Mutational analysis of an antibody Fv designed against an Actinomycetes nitroreductase

Target nitroreductase sequence: MTSIGARALRTRWFVRSPIPLFRAGLGFLFGGRLLLLQHTGRKSGEPRYVALETVERPDLNRVIIASGFGRSSQWFRNLQADPRCRVWIGFDRDRPATARVLTPQESVAVLDRYRREHPKAYAELAGVIEESTGLPIDQIPYLELTLDR

Starting Fv sequence: VH: DVQLQESGPSLVKPSQTLSLTCSVTGDSISSDAWSWIRKFPGNRLEYMGYVFSPAVTFYNPSLKSRISITRDTSKNQYYLDLNSVTTEDTATYYCANGKLDYWGQGTLVTVSA VL: DIVLTQSPATLSVTPGNSVSLSCRASQSINQYLHWYQQKSHESPRLLIKFVSQLLSGIPSRFSGSGSGTDFTLSINSVETEDFGMYFCQQSYDQPWTFGGGTKLEIK

The predicted pose of the binder on its target:
């Protein structure tokens, strides 16, 4: 579970673990900036949970996330094996969703908008990614989660 | 259906702690997160923070060293403590639920020597 | 913090006329924008959530529109009970923030 979002949660939100709050239906307190993702363990078949910061929410049924630890992160690998997942974000609770890895062209467009609209968050995320992986922010995977209607 | 009511002192001296209580009826406070909001003279509203449980709280960074929000599920109440107040903390204080769709009536707290 | 700028600060209107109130965000907040009414000596009342979703019991003369950074609350045919303060509020990121308000007053 521990991710880039967990560190930011403790610093920004004064919260050690967001999962109980999301499961209690109180994820709306994190607005559109944090989501809970349920994904299927590729070996165990068991549900796994991770709290992730959002990069962009193009509309109420789509959200963009980043694999801040690159292609080796367990949730990213699990979504590659089974793109079906469930999402808690804002007022949405336990919504079925499907993950899609963005193309490099799509990722550049998302990053350009993110930098313009959230320059402070962009700098913080880029710094954490560099510290954790040694990679620039434009060299990690980005995914779109499409929530079922 | 849910009703909230603030109570506490209307006058507090500078450097003291402002302590307020919100009494909730019509629902159990364990089922939601509970917020404090204040309105300054001049109509500026500030979201102060929320409590869900002792381990799950949020405090506005502008107040984080001075604010504490706690609850007592047996009394169905939650509380605001704001330390080291100044005249700039004079405001009407509101309690509200997590989604801010139920509000108390508000209580004016004046900080004056 | 996300700054919400409301304009105009004061809007004088004759009952029966229509008005629009503006709220502009300092960065994109998607559709996480809500509108409140506060009459004298009352607490804030949530009118509209998520830009355009009217709460139960709110008259249909109220409507909301916008996305991203620019949002509008419209009141079609203002009634005398509508006078008071209107605030926008964003729930996109913490801390949640409110606009400075628009006072709707009788002309």
């Amino acid at each position: 579970m521990t991710s880039i979002g967990a560190r930011a949660l403790r610093t920004r939100w004064f919260v050690r673990s967001p999962i109980p709050l999301f499961r209690a239906g109180l994820g709306f307190l994190f607005g559109g900036r944090l989501l809970l993702l349920q994904h299927t363990g590729r070996k165990s078949g068991e549900p796994r949970y991770v709290a992730l910061e959002t990069v962009e929410r193009p509309d109420l049924n789509r959200v963009i996330i980043a694999s801040g630890f690159g292609r080796s992160s367990q949730w990213f690998r699990n979504l590659q094996a089974d793109p079906r997942c469930r999402v808690w974000i804002g007022f949405d609770r336990d919504r079925p969703a499907t993950a899609r890895v963005l193309t490099p062209q799509e990722s550049v467009a998302v990053l350009d908008r993110y930098r313009r609209e959230h320059p402070k968050a962009y700098a913080e995320l880029a710094g954490v990614i560099e510290e954790s992986t040694g990679l620039p922010i434009d060299q990690i995977p980005y995914l779109e989660l499409t929530l079922d209607r | 259906d849910v009703q909230l009511q603030e109570s506490g002192p209307s006058l507090v001296k500078p450097s003291q702690t402002l302590s307020l209580t919100c009494s909730v009826t019509g629902d159990s406070i364990s089922s939601d997160a509970w917020s404090w909001i204040r309105k300054f003279p001049g109509n500026r509203l500030e979201y102060m923070g929320y409590v869900f449980s002792p381990a799950v709280t949020f405090y506005n960074p502008s107040l984080k060293s001075r604010i504490s929000i706690t609850r007592d599920t047996s009394k169905n109440q939650y509380y605001l403590d704001l330390n080291s107040v100044t005249t700039e903390d004079t405001a009407t204080y509101y309690c509200a639920n997590g989604k801010l769709d139920y509000w108390g009536q508000g209580t004016l707290v004046t900080v004056s020597a | 913090d996300i700054v919400l700028t409301q304009s105009p600060a004061t809007l004088s209107v004759t009952p029966g006329n229509s008005v629009s109130l503006s709220c502009r965000a300092s960065q994109s907040i998607n559709q996480y924008l809500h509108w409140y009414q506060q009459k004298s000596h009352e607490s804030p009342r949530l009118l509209i959530k998520f830009v355009s979703q009217l709460l139960s019991g709110i008259p249909s003369r109220f409507s909301g529109s916008g996305s991203g950074t620019d949002f509008t609350l419209s009141i079609n045919s203002v009634e005398t009970e509508d006078f008071g303060m209107y605030f926008c509020q964003q729930s996109y990121d913490q801390p949640w923030t409110f606009g400075g308000g628009t006072k709707l007053e009788i002309k």

The site combined a hydrophobic patch (target Trp13, Leu21, Leu26, Phe28, Leu29 and Phe91), a loop through Gly31 and Gly32, and polar residues including Arg12, Arg33, Arg57, Glu117 and His118. In the starting model, VH lay against the hydrophobic residues, while VL reached all three features. Binder residues are labelled VH or VL throughout, unlabelled residues belong to the target, and numbering is sequential along each chain. All structures and binding effects described here were computed, not measured. Each mutant was built on and compared with the current lead, initially the starting Fv.

VL Y92A+D93E was predicted to weaken binding. In CDR-L3, VL Tyr92 had packed against Gly32, Arg33 and His118 and shared a main-chain hydrogen bond with Gly32, while VL Asp93 had formed salt bridges with Arg12 and Arg33. The mutant could not be placed reliably on the target. Either removing the ring or lengthening the acidic side chain could have been responsible.

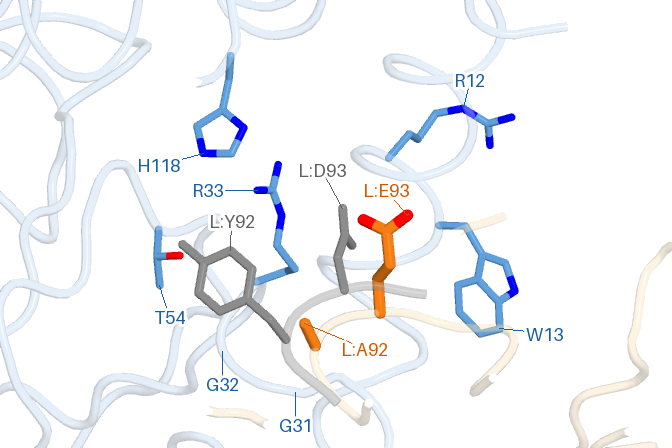
VL Y92A+D93E, with old side chains in gray, new ones in orange, and target Arg12, Trp13, Gly31, Gly32, Arg33, Thr54 and His118 in blue. Dashes in these pictures mark polar contacts in a single prediction; some don't hold up in repeat predictions, and the text doesn't count them.

VL Y92V alone also came out behind in the prediction, with no dependable model of the complex. Valine can make the same backbone hydrogen bond, but it is short and branched. The reach and flat surface of tyrosine were therefore probably needed to cover Arg33 and His118.

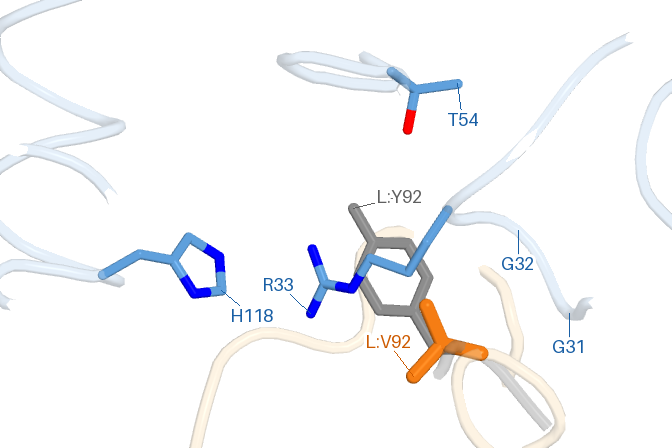
VL Y92V with target Gly31, Gly32, Arg33, Thr54 and His118.

Computed binding went down with VL N30R. In CDR-L1, VL Asn30 had rested against Arg57 and hydrogen-bonded to its backbone. The mutant's binding mode was uncertain, although a long, positively charged side chain beside a target arginine could plausibly have been repelled.

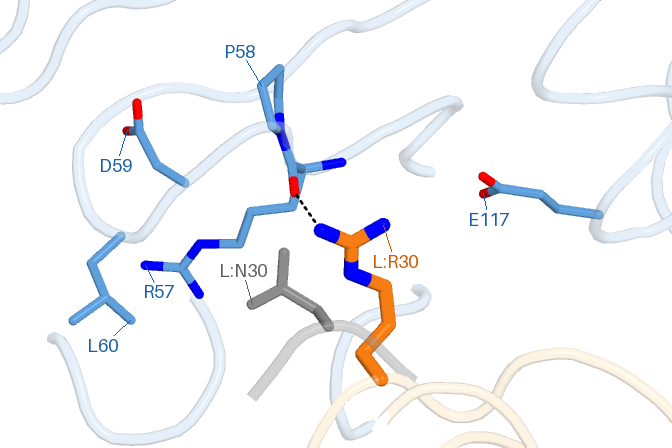
VL N30R with target Arg57, Pro58, Asp59, Leu60 and Glu117.

VH F58Y + VL S28Y left predicted binding essentially unchanged. VH Phe58 in CDR-H2 had grazed Arg12 and Trp13, and its replacement only brushed Trp13 and Phe14. VL Tyr28 kept the serine's contact with Glu117 and added a hydrogen bond to the Arg57 backbone, but VL Tyr92 lost its packing against His118. Gain and loss may have cancelled, and the starting Fv remained the current lead.

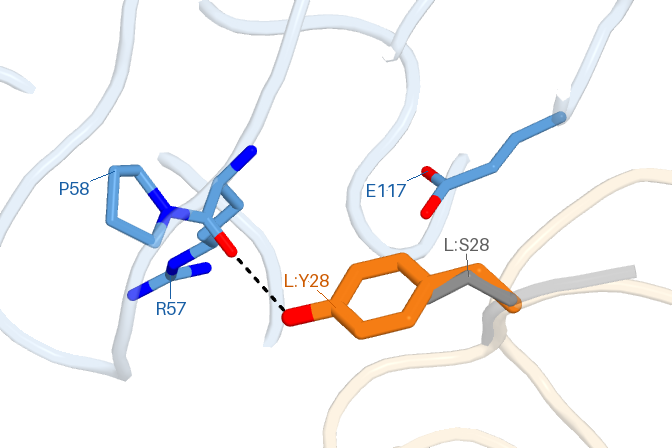
VL S28Y with target Arg57, Pro58 and Glu117.

VL N30Y+Y32L was predicted to strengthen binding greatly and became the current lead. VL Tyr30 reached further than the asparagine, lying against Glu56, Arg57 and His118 and hydrogen-bonding to His118 and the Val55 backbone. Neighboring VL Gln31 gained hydrogen bonds to the backbones of Arg57 and Pro58, and contact with Asp59. VL Leu32, however, only skimmed Gly32 and Leu60, whereas VL Tyr32 had covered Gly31, Gly32 and Arg57 and hydrogen-bonded to that arginine. The contacts suggested that the gain arose at VL position 30, although this pair did not separate the mutations.

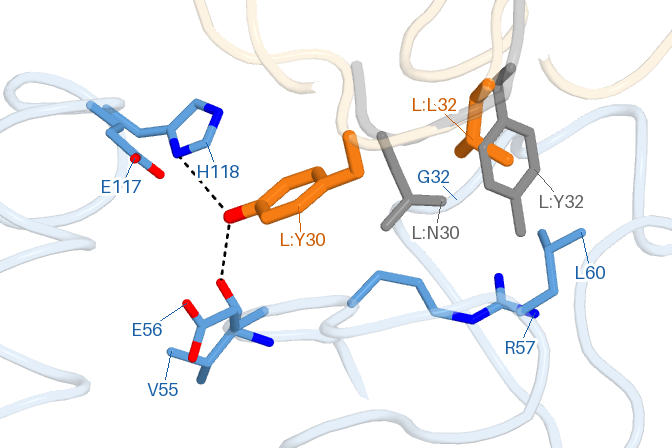
VL N30Y+Y32L with target Gly32, Val55, Glu56, Arg57, Leu60, Glu117 and His118.

With VH T57Y + VL Y30A, computed binding fell sharply, and no reliable arrangement of the complex emerged. VH Thr57 had made only glancing contact with Trp13, whereas alanine removed the ring and hydroxyl of the extensively engaged VL Tyr30. That truncation was the likelier cause, though the added VH bulk could have contributed.

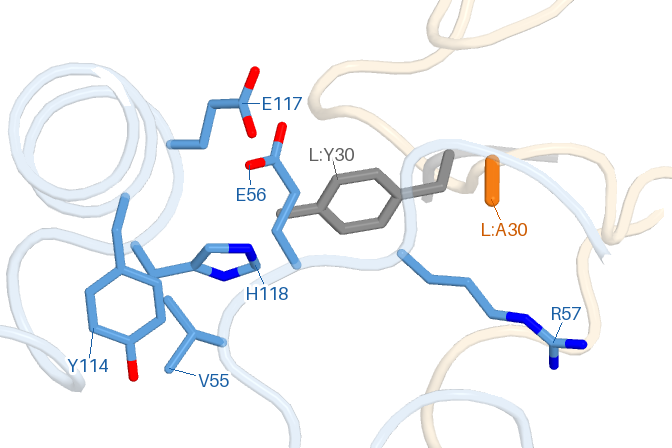
VL Y30A with target Val55, Glu56, Arg57, Tyr114, Glu117 and His118.

VL S91A came out ahead in the prediction and was carried forward. Both serine and alanine at this CDR-L3 position lay at the fringe of Gly31 and Gly32, while elsewhere VH Phe58 exchanged packing against Trp13 for Phe14. These contacts did not clearly explain the gain. Removal of a poorly satisfied hydroxyl was one possibility.

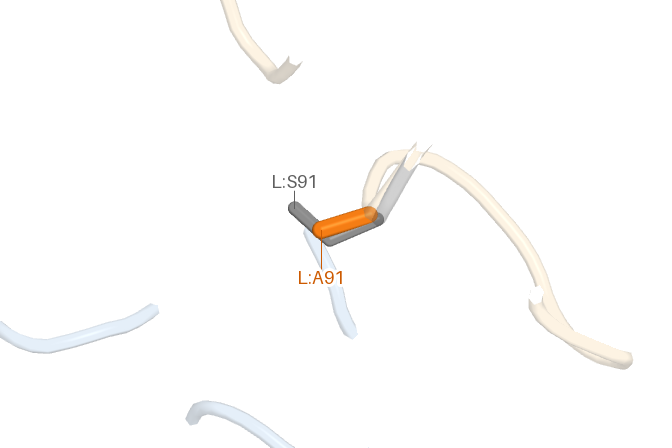
Close-up of the VL S91A mutation.

The reversion VL Y30N was predicted to be strongly deleterious and left the Fv without a well-defined placement. As a single mutation, it isolated the importance of VL Tyr30 in the current lead: asparagine was presumably too short to bridge Val55 and His118. It had sufficed for a defined complex in the starting Fv, perhaps because VL Tyr32 then helped to hold Arg57.

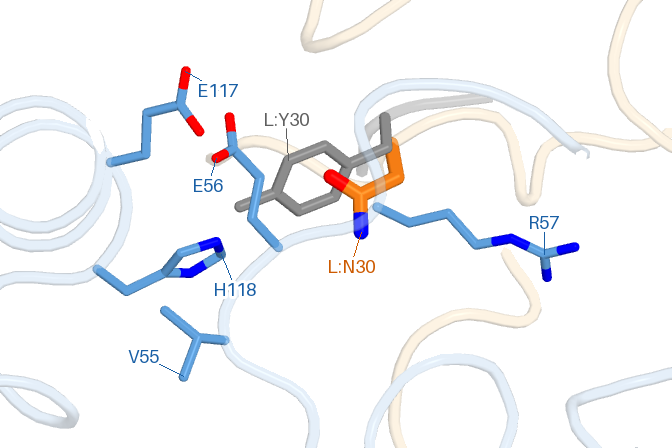
VL Y30N with target Val55, Glu56, Arg57, Glu117 and His118.

Predicted binding was greatly reduced by VL S28T+F50A. VL Thr28 contacted Glu117 and His118 but lacked the serine's backbone hydrogen bond to His118. In CDR-L2, VL Phe50 had packed against Leu60 and Phe91, whereas alanine made no lasting contact. VL His34 gained contact with Phe91, but the VL Gln31 hydrogen bond to Arg57, the VL Asp93 salt bridge to Arg12 and the VH Phe58 contact with Phe14 disappeared. Loss of aromatic cover over the hydrophobic residues was a plausible cause, though neither mutation was tested alone.

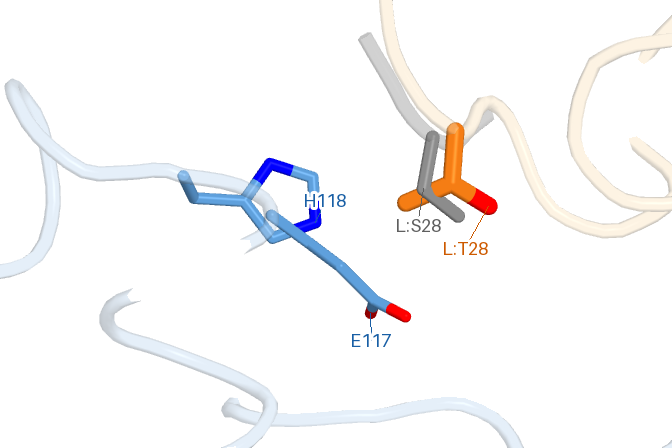
VL S28T with target Glu117 and His118.

VH K99F came out far behind in the prediction. VH Lys99 in CDR-H3 had lain against Phe28 and Phe91, and the mutant gave no trustworthy complex to inspect. Although phenylalanine might seem suited to aromatic neighbors, lysine's flexible methylene chain can also pack against rings, and it may have fitted a space that a rigid ring could not.

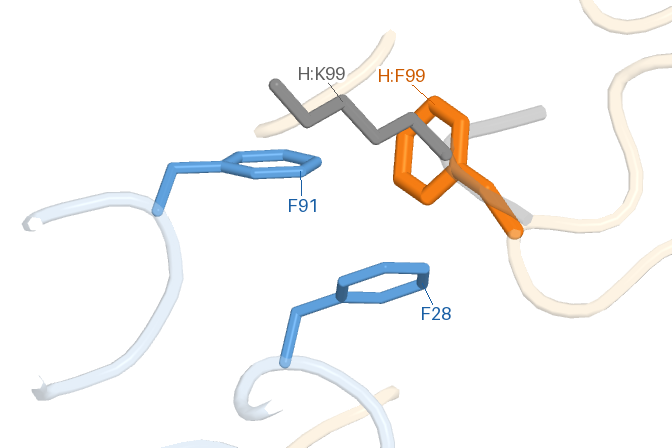
VH K99F with target Phe28 and Phe91.

VH Y59R + VL H34I lowered computed binding. Tyrosine and arginine at VH position 59 both made only marginal contact with Phe14. VL Ile34 lost the histidine's light contact with Phe91, and VH Phe58 no longer packed against Phe14. These small changes did not identify a cause, and either residue may have mattered indirectly by supporting its neighbors.

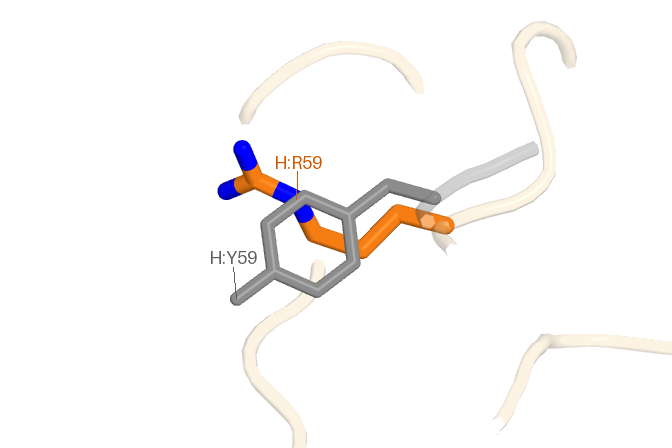
Close-up of the VH Y59R mutation.

VL Y30Q+Q94G was predicted to weaken binding severely, and its orientation on the target was unresolved. Glutamine offered hydrogen bonding at VL position 30 but no ring to lay against Glu56, Arg57 and His118. Glycine removed the side chain of VL Gln94, which had packed against Trp13 and hydrogen-bonded to the Leu29 backbone, and may also have loosened CDR-L3. Both losses could have contributed.

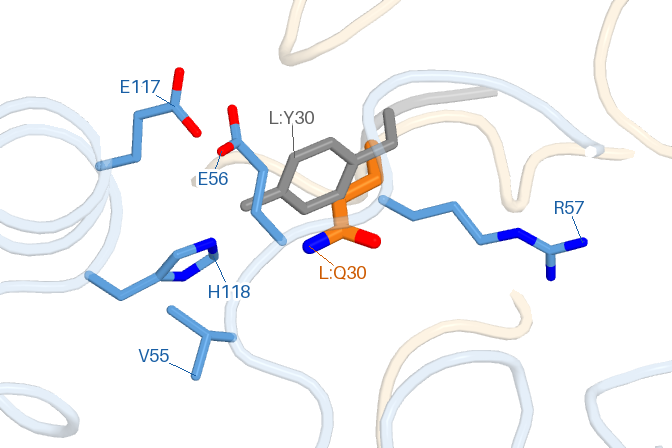
VL Y30Q with target Val55, Glu56, Arg57, Glu117 and His118.

Computed binding also dropped steeply with VL Q94W. The tryptophan kept neither the Trp13 packing nor the Leu29 hydrogen bond and found no stable partner on the target, suggesting that it was too bulky. VH Phe52 also lost contact with Ala24. A new hydrogen bond from VH Tyr50 to the Leu29 backbone, and packing of VH Phe58 against Trp13 and VL Trp96 against Gly31, did not compensate.

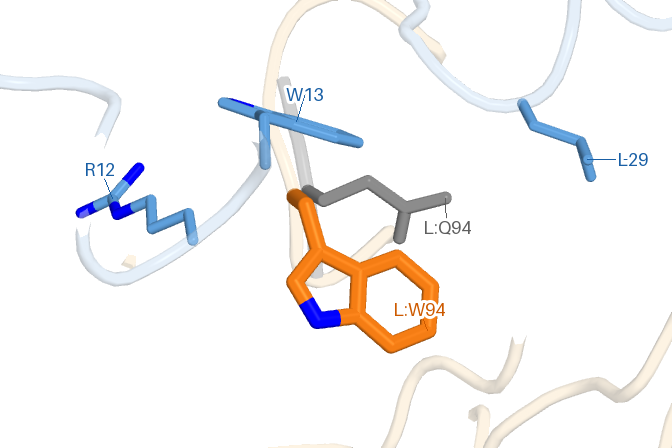
VL Q94W with target Arg12, Trp13 and Leu29.

VL L32Y+Q94L improved predicted binding and became the current lead. Where leucine had made only faint contacts, the restored VL Tyr32 packed against Gly32 and Arg57 and hydrogen-bonded to the arginine, now alongside VL Tyr30. VL Leu94 gave up the Leu29 hydrogen bond but kept contact with Trp13, a suitable partner for a medium-sized aliphatic side chain. VL Trp96 exchanged Phe28 for Gly31, while VH Phe52 and VH Phe58 lost their packing against Ala24 and Phe14, respectively. The renewed hold on Arg57 offered a likely explanation, but the two contributions were not separated.

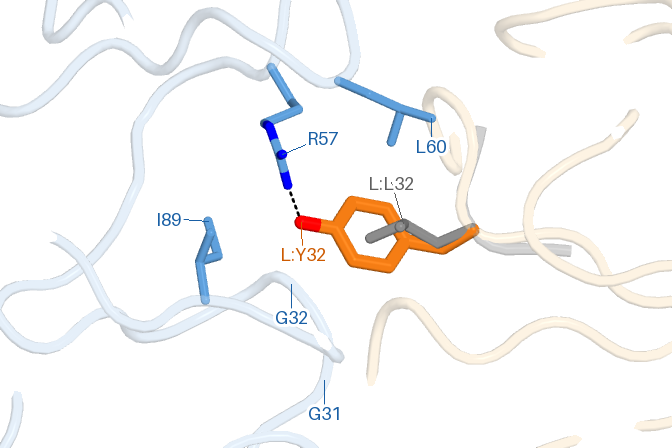
VL L32Y with target Gly31, Gly32, Arg57, Leu60 and Ile89.

VH D32P was predicted to be highly deleterious. VH Asp32 in CDR-H1 had only brushed Leu26 and Phe28, whereas proline packed against Leu26, and VH Tyr50 gained a hydrogen bond to the Leu29 backbone. The contacts thus did not explain the loss. Proline restricts the backbone and lacks an amide hydrogen, so it may have strained the loop.

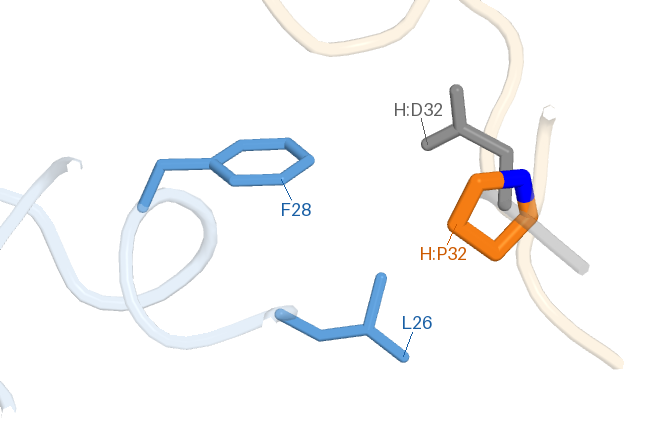
VH D32P with target Leu26 and Phe28.

The best design overall carried VL N30Y+S91A+Q94L, with VL Tyr32 restored and VH unchanged. It came out far ahead of the starting Fv in predicted binding, and its interface was modelled with confidence.

Final Fv sequence: VH: DVQLQESGPSLVKPSQTLSLTCSVTGDSISSDAWSWIRKFPGNRLEYMGYVFSPAVTFYNPSLKSRISITRDTSKNQYYLDLNSVTTEDTATYYCANGKLDYWGQGTLVTVSA VL: DIVLTQSPATLSVTPGNSVSLSCRASQSIYQYLHWYQQKSHESPRLLIKFVSQLLSGIPSRFSGSGSGTDFTLSINSVETEDFGMYFCQQAYDLPWTFGGGTKLEIK

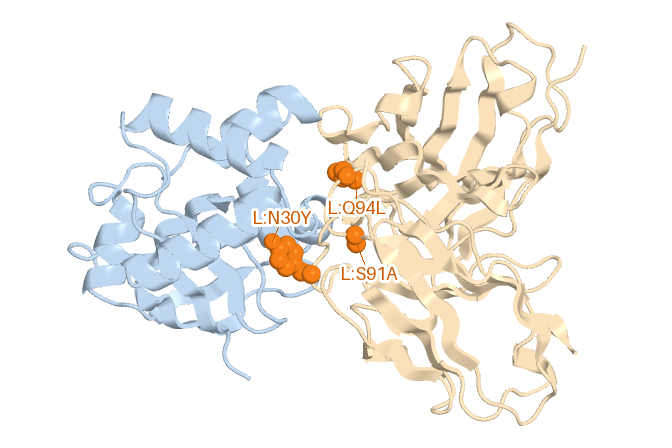
The final complex, with the target in pale blue, the Fv in pale orange, and side chains differing from the start as orange spheres.

Taken together, the predictions favored aromatic residues able to hydrogen-bond along the target's polar surface. The clearest case was VL Tyr30, spanning Val55 to Arg57 and His118, accompanied by VL Tyr32 on Arg57 and VL Tyr92 on Gly32, Arg33 and His118. VL Gln31 bonded to the target backbone, and acidic VL Asp93 paired with Arg12 and Arg33. Alanine was preferred to serine at VL position 91, and a medium-sized side chain at VL position 94 suited Trp13. On the hydrophobic surface, VL Phe50 and flexible VH Lys99 covered Phe91; VH Ala33, VH Tyr50 and VL Trp96 surrounded Leu29; and VH Phe52 and VH Val56 met Leu21, although most of these positions were not varied.

The predictions disfavored arginine or smaller non-aromatic residues at VL position 30, truncation of VL Tyr92, bulky rings at VL position 94 or VH position 99, and proline at VH position 32. Removing the ring of VL Phe50 also appeared unfavorable, on the evidence of a double mutant only.